Changes to a nanobody against bacterial General stress protein 18

Target sequence: MKKRVAVLVTHEFEDAEYSEPVEAFRATRNSVTNIENKAGNIVYGKNRKISVSIDKGIDEVNVHEFDALLLPGGESPSRLYIDDRFVLFVRKFANTQKPIFMCPSSPILLIHAGVIKGRRITHMQSIYKDLEDAGAVLYDQEVINDNNMYISSRSTQDLPFFIQETIKVLNR

Starting nanobody, numbered sequentially rather than by an antibody scheme: EVQLVESGGGLVQPGRSLTLSCAASGFTFSKYKMGWYRQAPGKQRELVAAIDNKYAKYADSVKGRFTISRDNAKNSIYLQMNSLRPEDTALYYCAAKLFALDVDYWGQGTQVTVSS

Every structure and binding outcome here is a computed prediction, not a measurement.

Step 1 puts tryptophan in place of Tyr55 in the binder's CDR2. The variant's predicted grip on the target loosens. Tyr55 hydrogen-bonds to target Glu75 and lies against Ser78 and Arg79, whereas the tryptophan variant has no reliable placement. The larger ring, lacking a hydroxyl, may suit this helical patch poorly. The starting design remains the baseline.

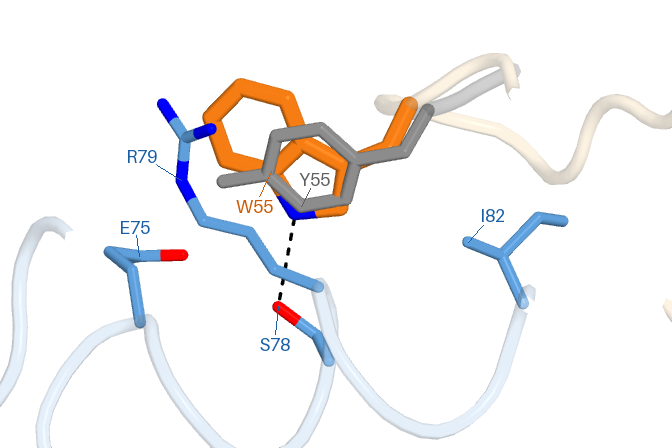
Tryptophan (new, orange) in place of Tyr55 (old, gray), with target Glu75, Ser78 and Arg79 in blue. In every panel, a dashed line is a polar contact in that particular model; only those that persist from model to model count as bonds in the text.

Step 2 tries arginine in place of Lys57 in CDR2. Predicted binding is weaker. Arginine keeps lysine's packing against target Ile82 and Asp83, its salt bridge to Asp83 and its closeness to the like-charged Arg85. Elsewhere, binder Ala100 loses its backbone hydrogen bond with target His112, so the bulkier group may shift the binder. Lysine stays.

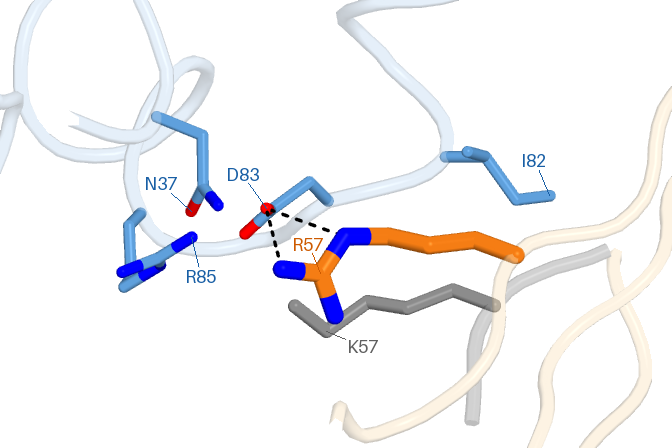
Arginine in place of Lys57, with target Ile82, Asp83 and Arg85.

Step 3 puts glutamine in place of binder Tyr55. With it in the sequence, affinity is expected to be lower. Glutamine could in principle hydrogen-bond to target Glu75, but it has no ring to lay against Ser78 and Arg79, and the variant's position is uncertain. Tyrosine stays.

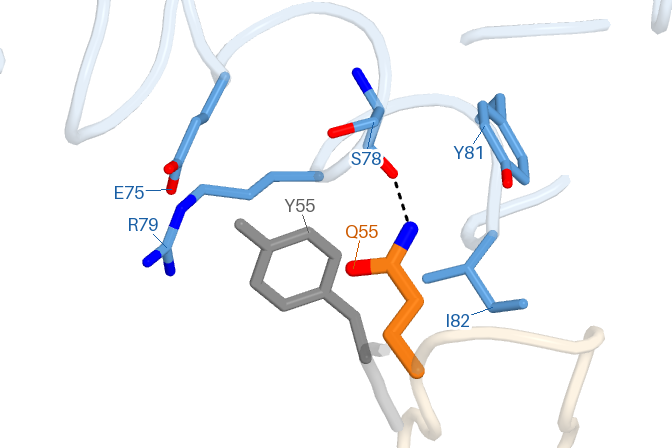
Glutamine in place of Tyr55, with target Glu75, Ser78 and Arg79.

Step 4 places threonine in place of Lys33 in CDR1. The modelled grip tightens. Lysine packs against target Tyr81 and Ile82, hydrogen-bonds to the Tyr81 backbone and pairs with Asp84; threonine only grazes Tyr81. The backbone of binder Leu101 now bonds to target Asp84, and binder Ala100 rearranges its hydrogen bond to target His112. Binder Lys31 and Ala50 lose contact with target Asp133 and Ile82, respectively. The shorter side chain may let CDR3 settle against Asp84. Thr33 joins the baseline.

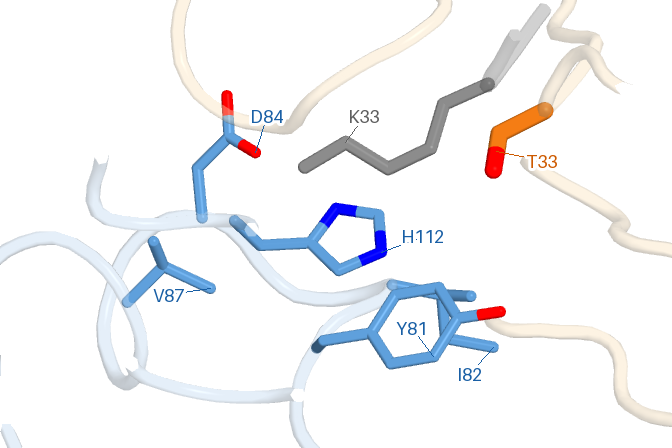
Threonine in place of Lys33, with target Tyr81, Ile82 and Asp84.

Step 5 tries threonine in place of Phe99 in CDR3. Computed binding is much weaker. The phenyl ring rests on target Ile111 and His112, and without it no dependable complex emerges, perhaps because this baseline needs that nonpolar cover. The change is dropped.

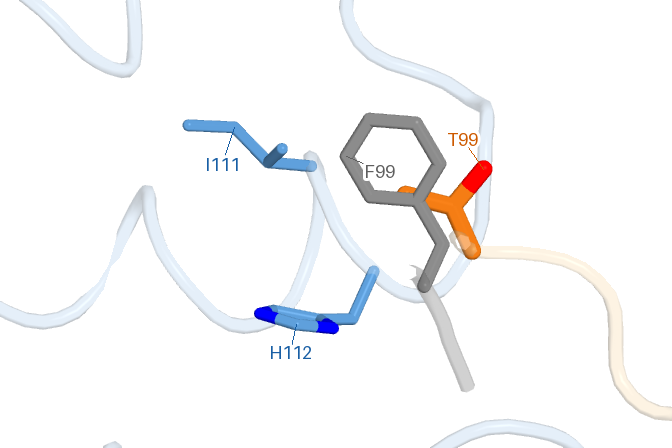
Threonine in place of Phe99, with target Ile111 and His112.

Step 6 puts leucine in place of Ala100 in CDR3. Predicted affinity is far lower. Alanine sits against target Val87 and His112, with its backbone bonded to His112. The leucine variant cannot be placed with confidence, which suggests too little room for a branched side chain. Alanine stays.

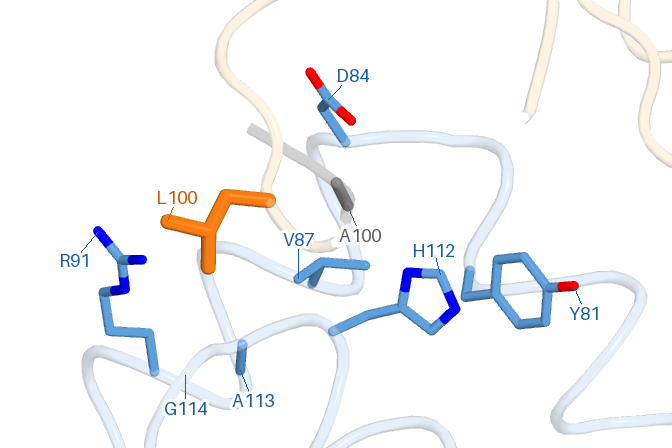
Leucine in place of Ala100, overlaid on the baseline's pose, with target Asp84, Val87 and His112.

Step 7 combines glycine in place of Asp52 in CDR2 with threonine in place of Phe99 in CDR3. The predicted grip tightens. Asp52 hydrogen-bonds to target Tyr81 and packs against it and Ile82, while glycine hardly reaches either. Thr99 keeps contact with target His112 but not Ile111. Binder Asn53 gains a backbone hydrogen bond to target Tyr81, and binder Lys31 regains its salt bridge to target Asp133, although binder Ala100 and Leu101 lose their backbone bonds. This variant differs from that of step 5 only by glycine, so glycine is what makes Thr99 workable here, possibly by letting CDR2 reseat. Both changes enter the baseline.

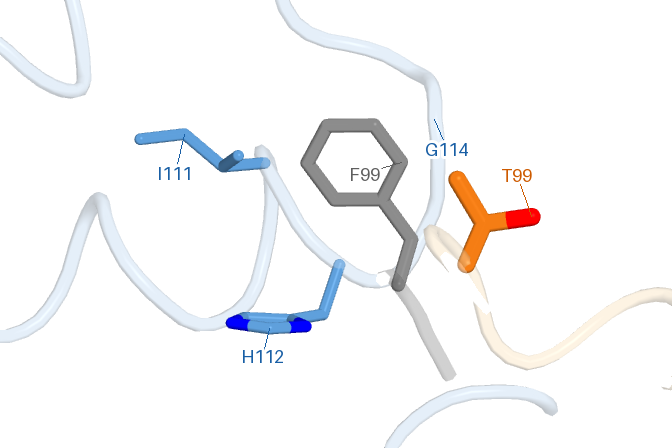
Threonine in place of Phe99, with target Ile111, His112 and Gly114.

Step 8 puts aspartate in place of Gly52 and tyrosine in place of Lys57, both in CDR2. Modelled binding is weaker. Aspartate recovers its hydrogen bond to target Tyr81, and tyrosine covers target Ile82 and Asp83, where lysine in this baseline meets only Ile82. Binder Ala50 and Ala100 also regain contacts, but the Lys31 salt bridge and Asn53 backbone bond gained in step 7 disappear. That trade may be unfavorable, though neither change can be blamed alone. Both are dropped.

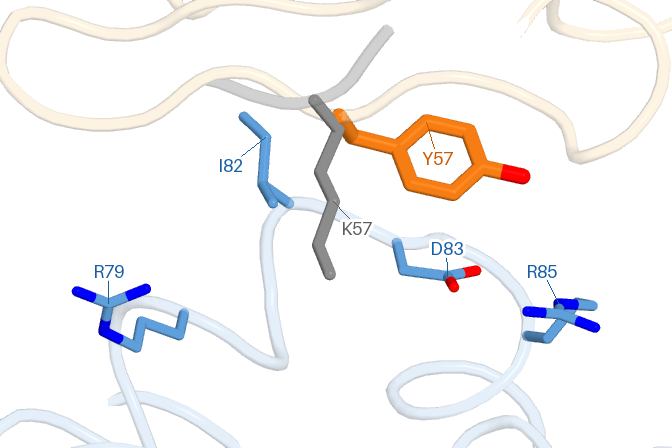
Tyrosine in place of Lys57, with target Ile82, Asp83 and Arg85.

Step 9 tries asparagine in place of Lys97 in CDR3. Once it is in the sequence, expected affinity is far lower. Lysine forms a salt bridge with target Asp84, which the shorter, neutral amide cannot reproduce, and the variant finds no convincing position. The charge pair probably anchors the loop. Lysine stays.

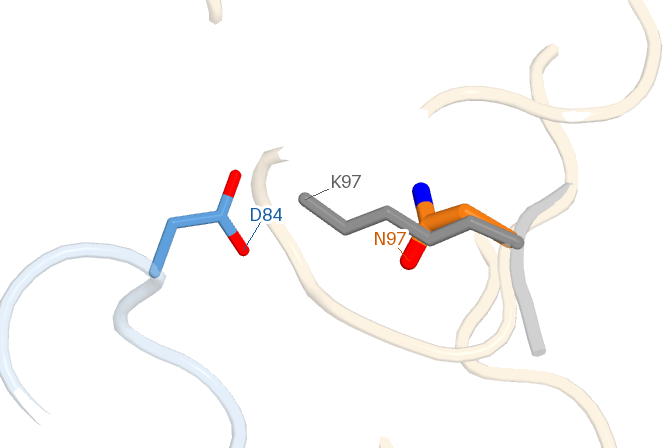
Asparagine in place of Lys97, overlaid on the baseline's pose, with target Asp84.

Step 10 puts serine in place of binder Thr99. The computed grip loosens sharply. Threonine presses against target His112, while serine, a methyl group smaller, only brushes it. Some nonpolar bulk seems necessary here even with Gly52 in the binder. Threonine stays.

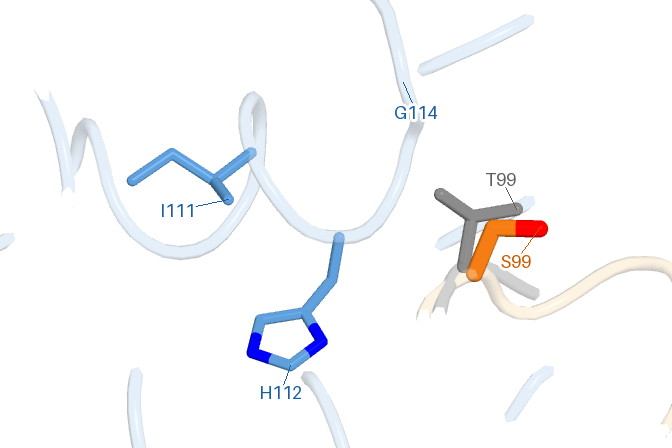
Serine in place of Thr99, with target Ile111, His112 and Gly114.

Step 11 tries phenylalanine in place of Ala56 in CDR2. Predicted binding is weaker. Both side chains make only glancing contact with target Ile82, so the ring adds no real packing, and the contacts do not explain the loss. Alanine stays.

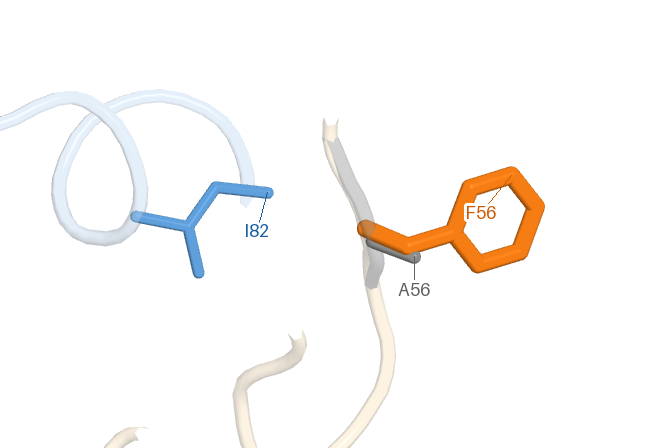
Phenylalanine in place of Ala56, with target Ile82.

Step 12 puts isoleucine in place of Asn53 in CDR2. Modelled affinity is lower. The backbone hydrogen bond to target Tyr81 survives and isoleucine adds packing against that residue, leaving the decline unexplained by the contacts. Asparagine stays.

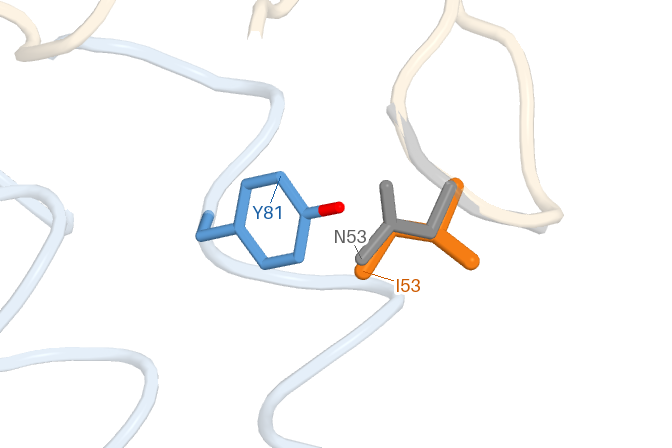
Isoleucine in place of Asn53, with target Tyr81.

Step 13 combines leucine in place of Ala56 in CDR2 with glutamate in place of Leu101 in CDR3. The predicted grip loosens greatly. Position 56 still scarcely meets target Ile82. Glutamate exchanges leucine's packing against target Arg91 for a salt bridge, and binder Lys57 comes away from target Ile82. The salt bridge may not repay the cost of stripping water from the charges, but the effects of the two changes cannot be separated. Neither is kept.

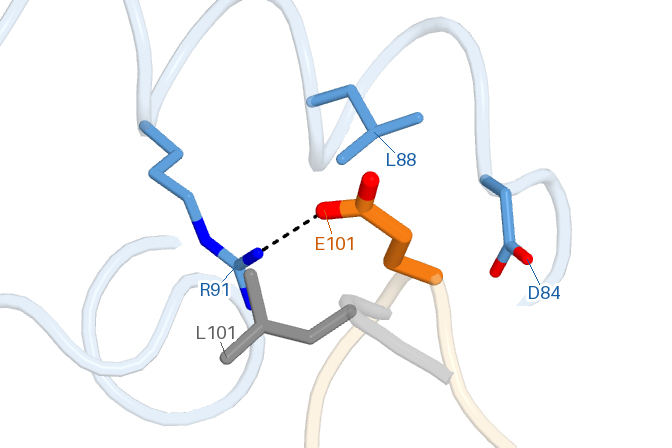
Glutamate in place of Leu101, with target Asp84, Leu88 and Arg91.

Step 14 tries valine in place of binder Tyr55. Computed binding is much weaker. Valine still touches target Arg79 but gives up the hydrogen bond to Glu75 and the packing against Glu75 and Ser78. It is probably too short to span the patch. Tyrosine stays.

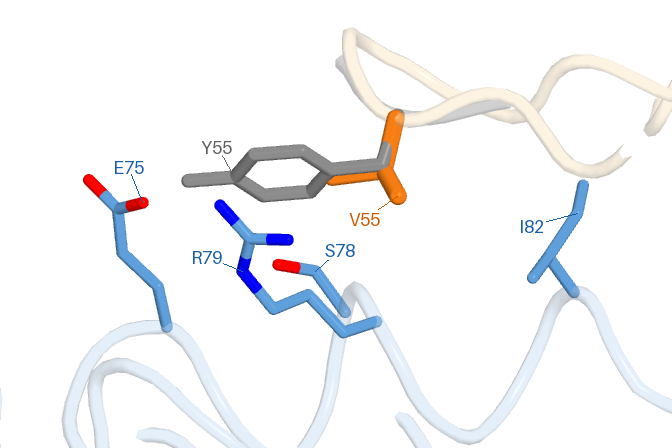
Valine in place of Tyr55, with target Glu75, Ser78 and Arg79.

Step 15 puts glycine in place of Asp102 in CDR3. With this change, affinity is predicted to be higher. Neither residue holds a lasting contact with the target, so the contacts offer no explanation. Glycine may ease the loop's conformation, or removing the charge may help. Gly102 joins the baseline.

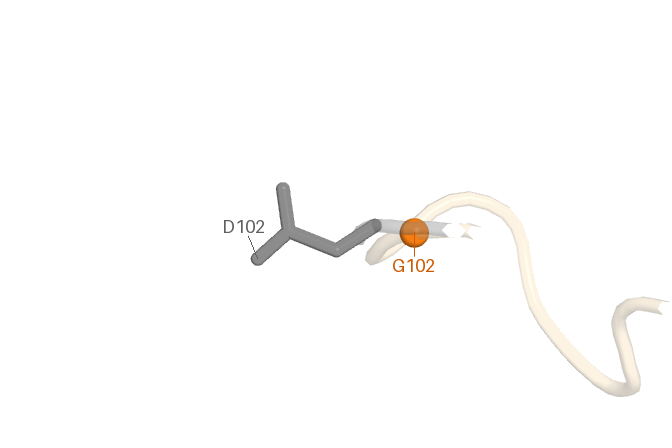
Glycine in place of Asp102, with no target residue near enough to draw.

Step 16 tries arginine in place of binder Tyr55. The modelled grip becomes far looser. Arginine forms a salt bridge with target Glu75 but loses tyrosine's packing against Glu75 and Ser78, and it brings a positive charge up against Arg79. Binder Asn53 also stops packing against target Tyr81. Repulsion and poorer fit plausibly outweigh the new charge pair. Tyrosine stays.

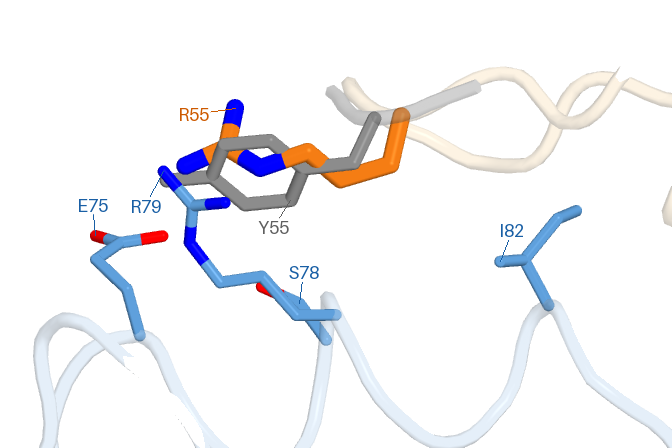
Arginine in place of Tyr55, with target Glu75, Ser78 and Arg79.

The best design is the baseline from step 15, which carries Thr33, Gly52, Thr99 and Gly102 and is predicted to bind far better than the start, with a confidently modelled interface.

Final sequence: EVQLVESGGGLVQPGRSLTLSCAASGFTFSKYTMGWYRQAPGKQRELVAAIGNKYAKYADSVKGRFTISRDNAKNSIYLQMNSLRPEDTALYYCAAKLTALGVDYWGQGTQVTVSS

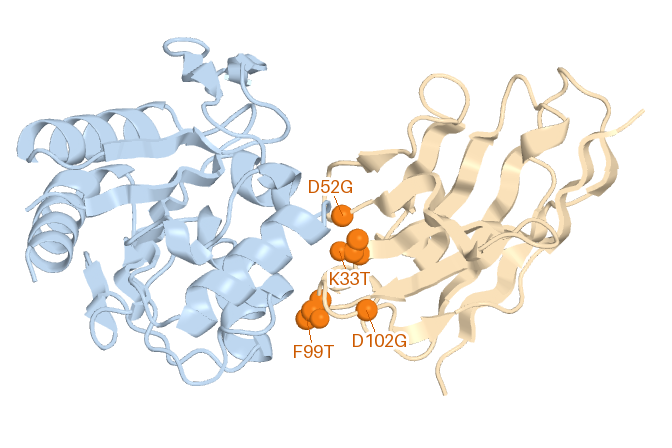
The whole final complex, with the target pale blue, the binder pale orange and the side chains that differ from the start as orange spheres.

The predictions favor a binder that meets this target's acidic residues with lysines: Lys31 for target Asp130 and Asp133, Lys54 for Glu75, Lys57 for Asp83 and Lys97 for Asp84. In CDR2 they favor tyrosine at 55, whose ring and hydroxyl together engage target Glu75, Ser78 and Arg79, and asparagine at 53 against target Tyr81. In CDR3, the backbones of Leu98 and Ala100 hold target His112, with the small Ala100 side chain fitting against target Asp84, Val87 and Leu88, while binder Leu101 rests on target Arg91. Binder position 99 needs enough bulk to meet His112, and threonine serves when paired with Gly52. Small residues are also preferred at binder positions 33, 56 and 102. The predictions disfavor replacing Tyr55, removing the charge at 97, enlarging 56, 57 or 100, and shrinking 99 to serine, and they give no reason to trust an added salt bridge or packing contact for its own sake.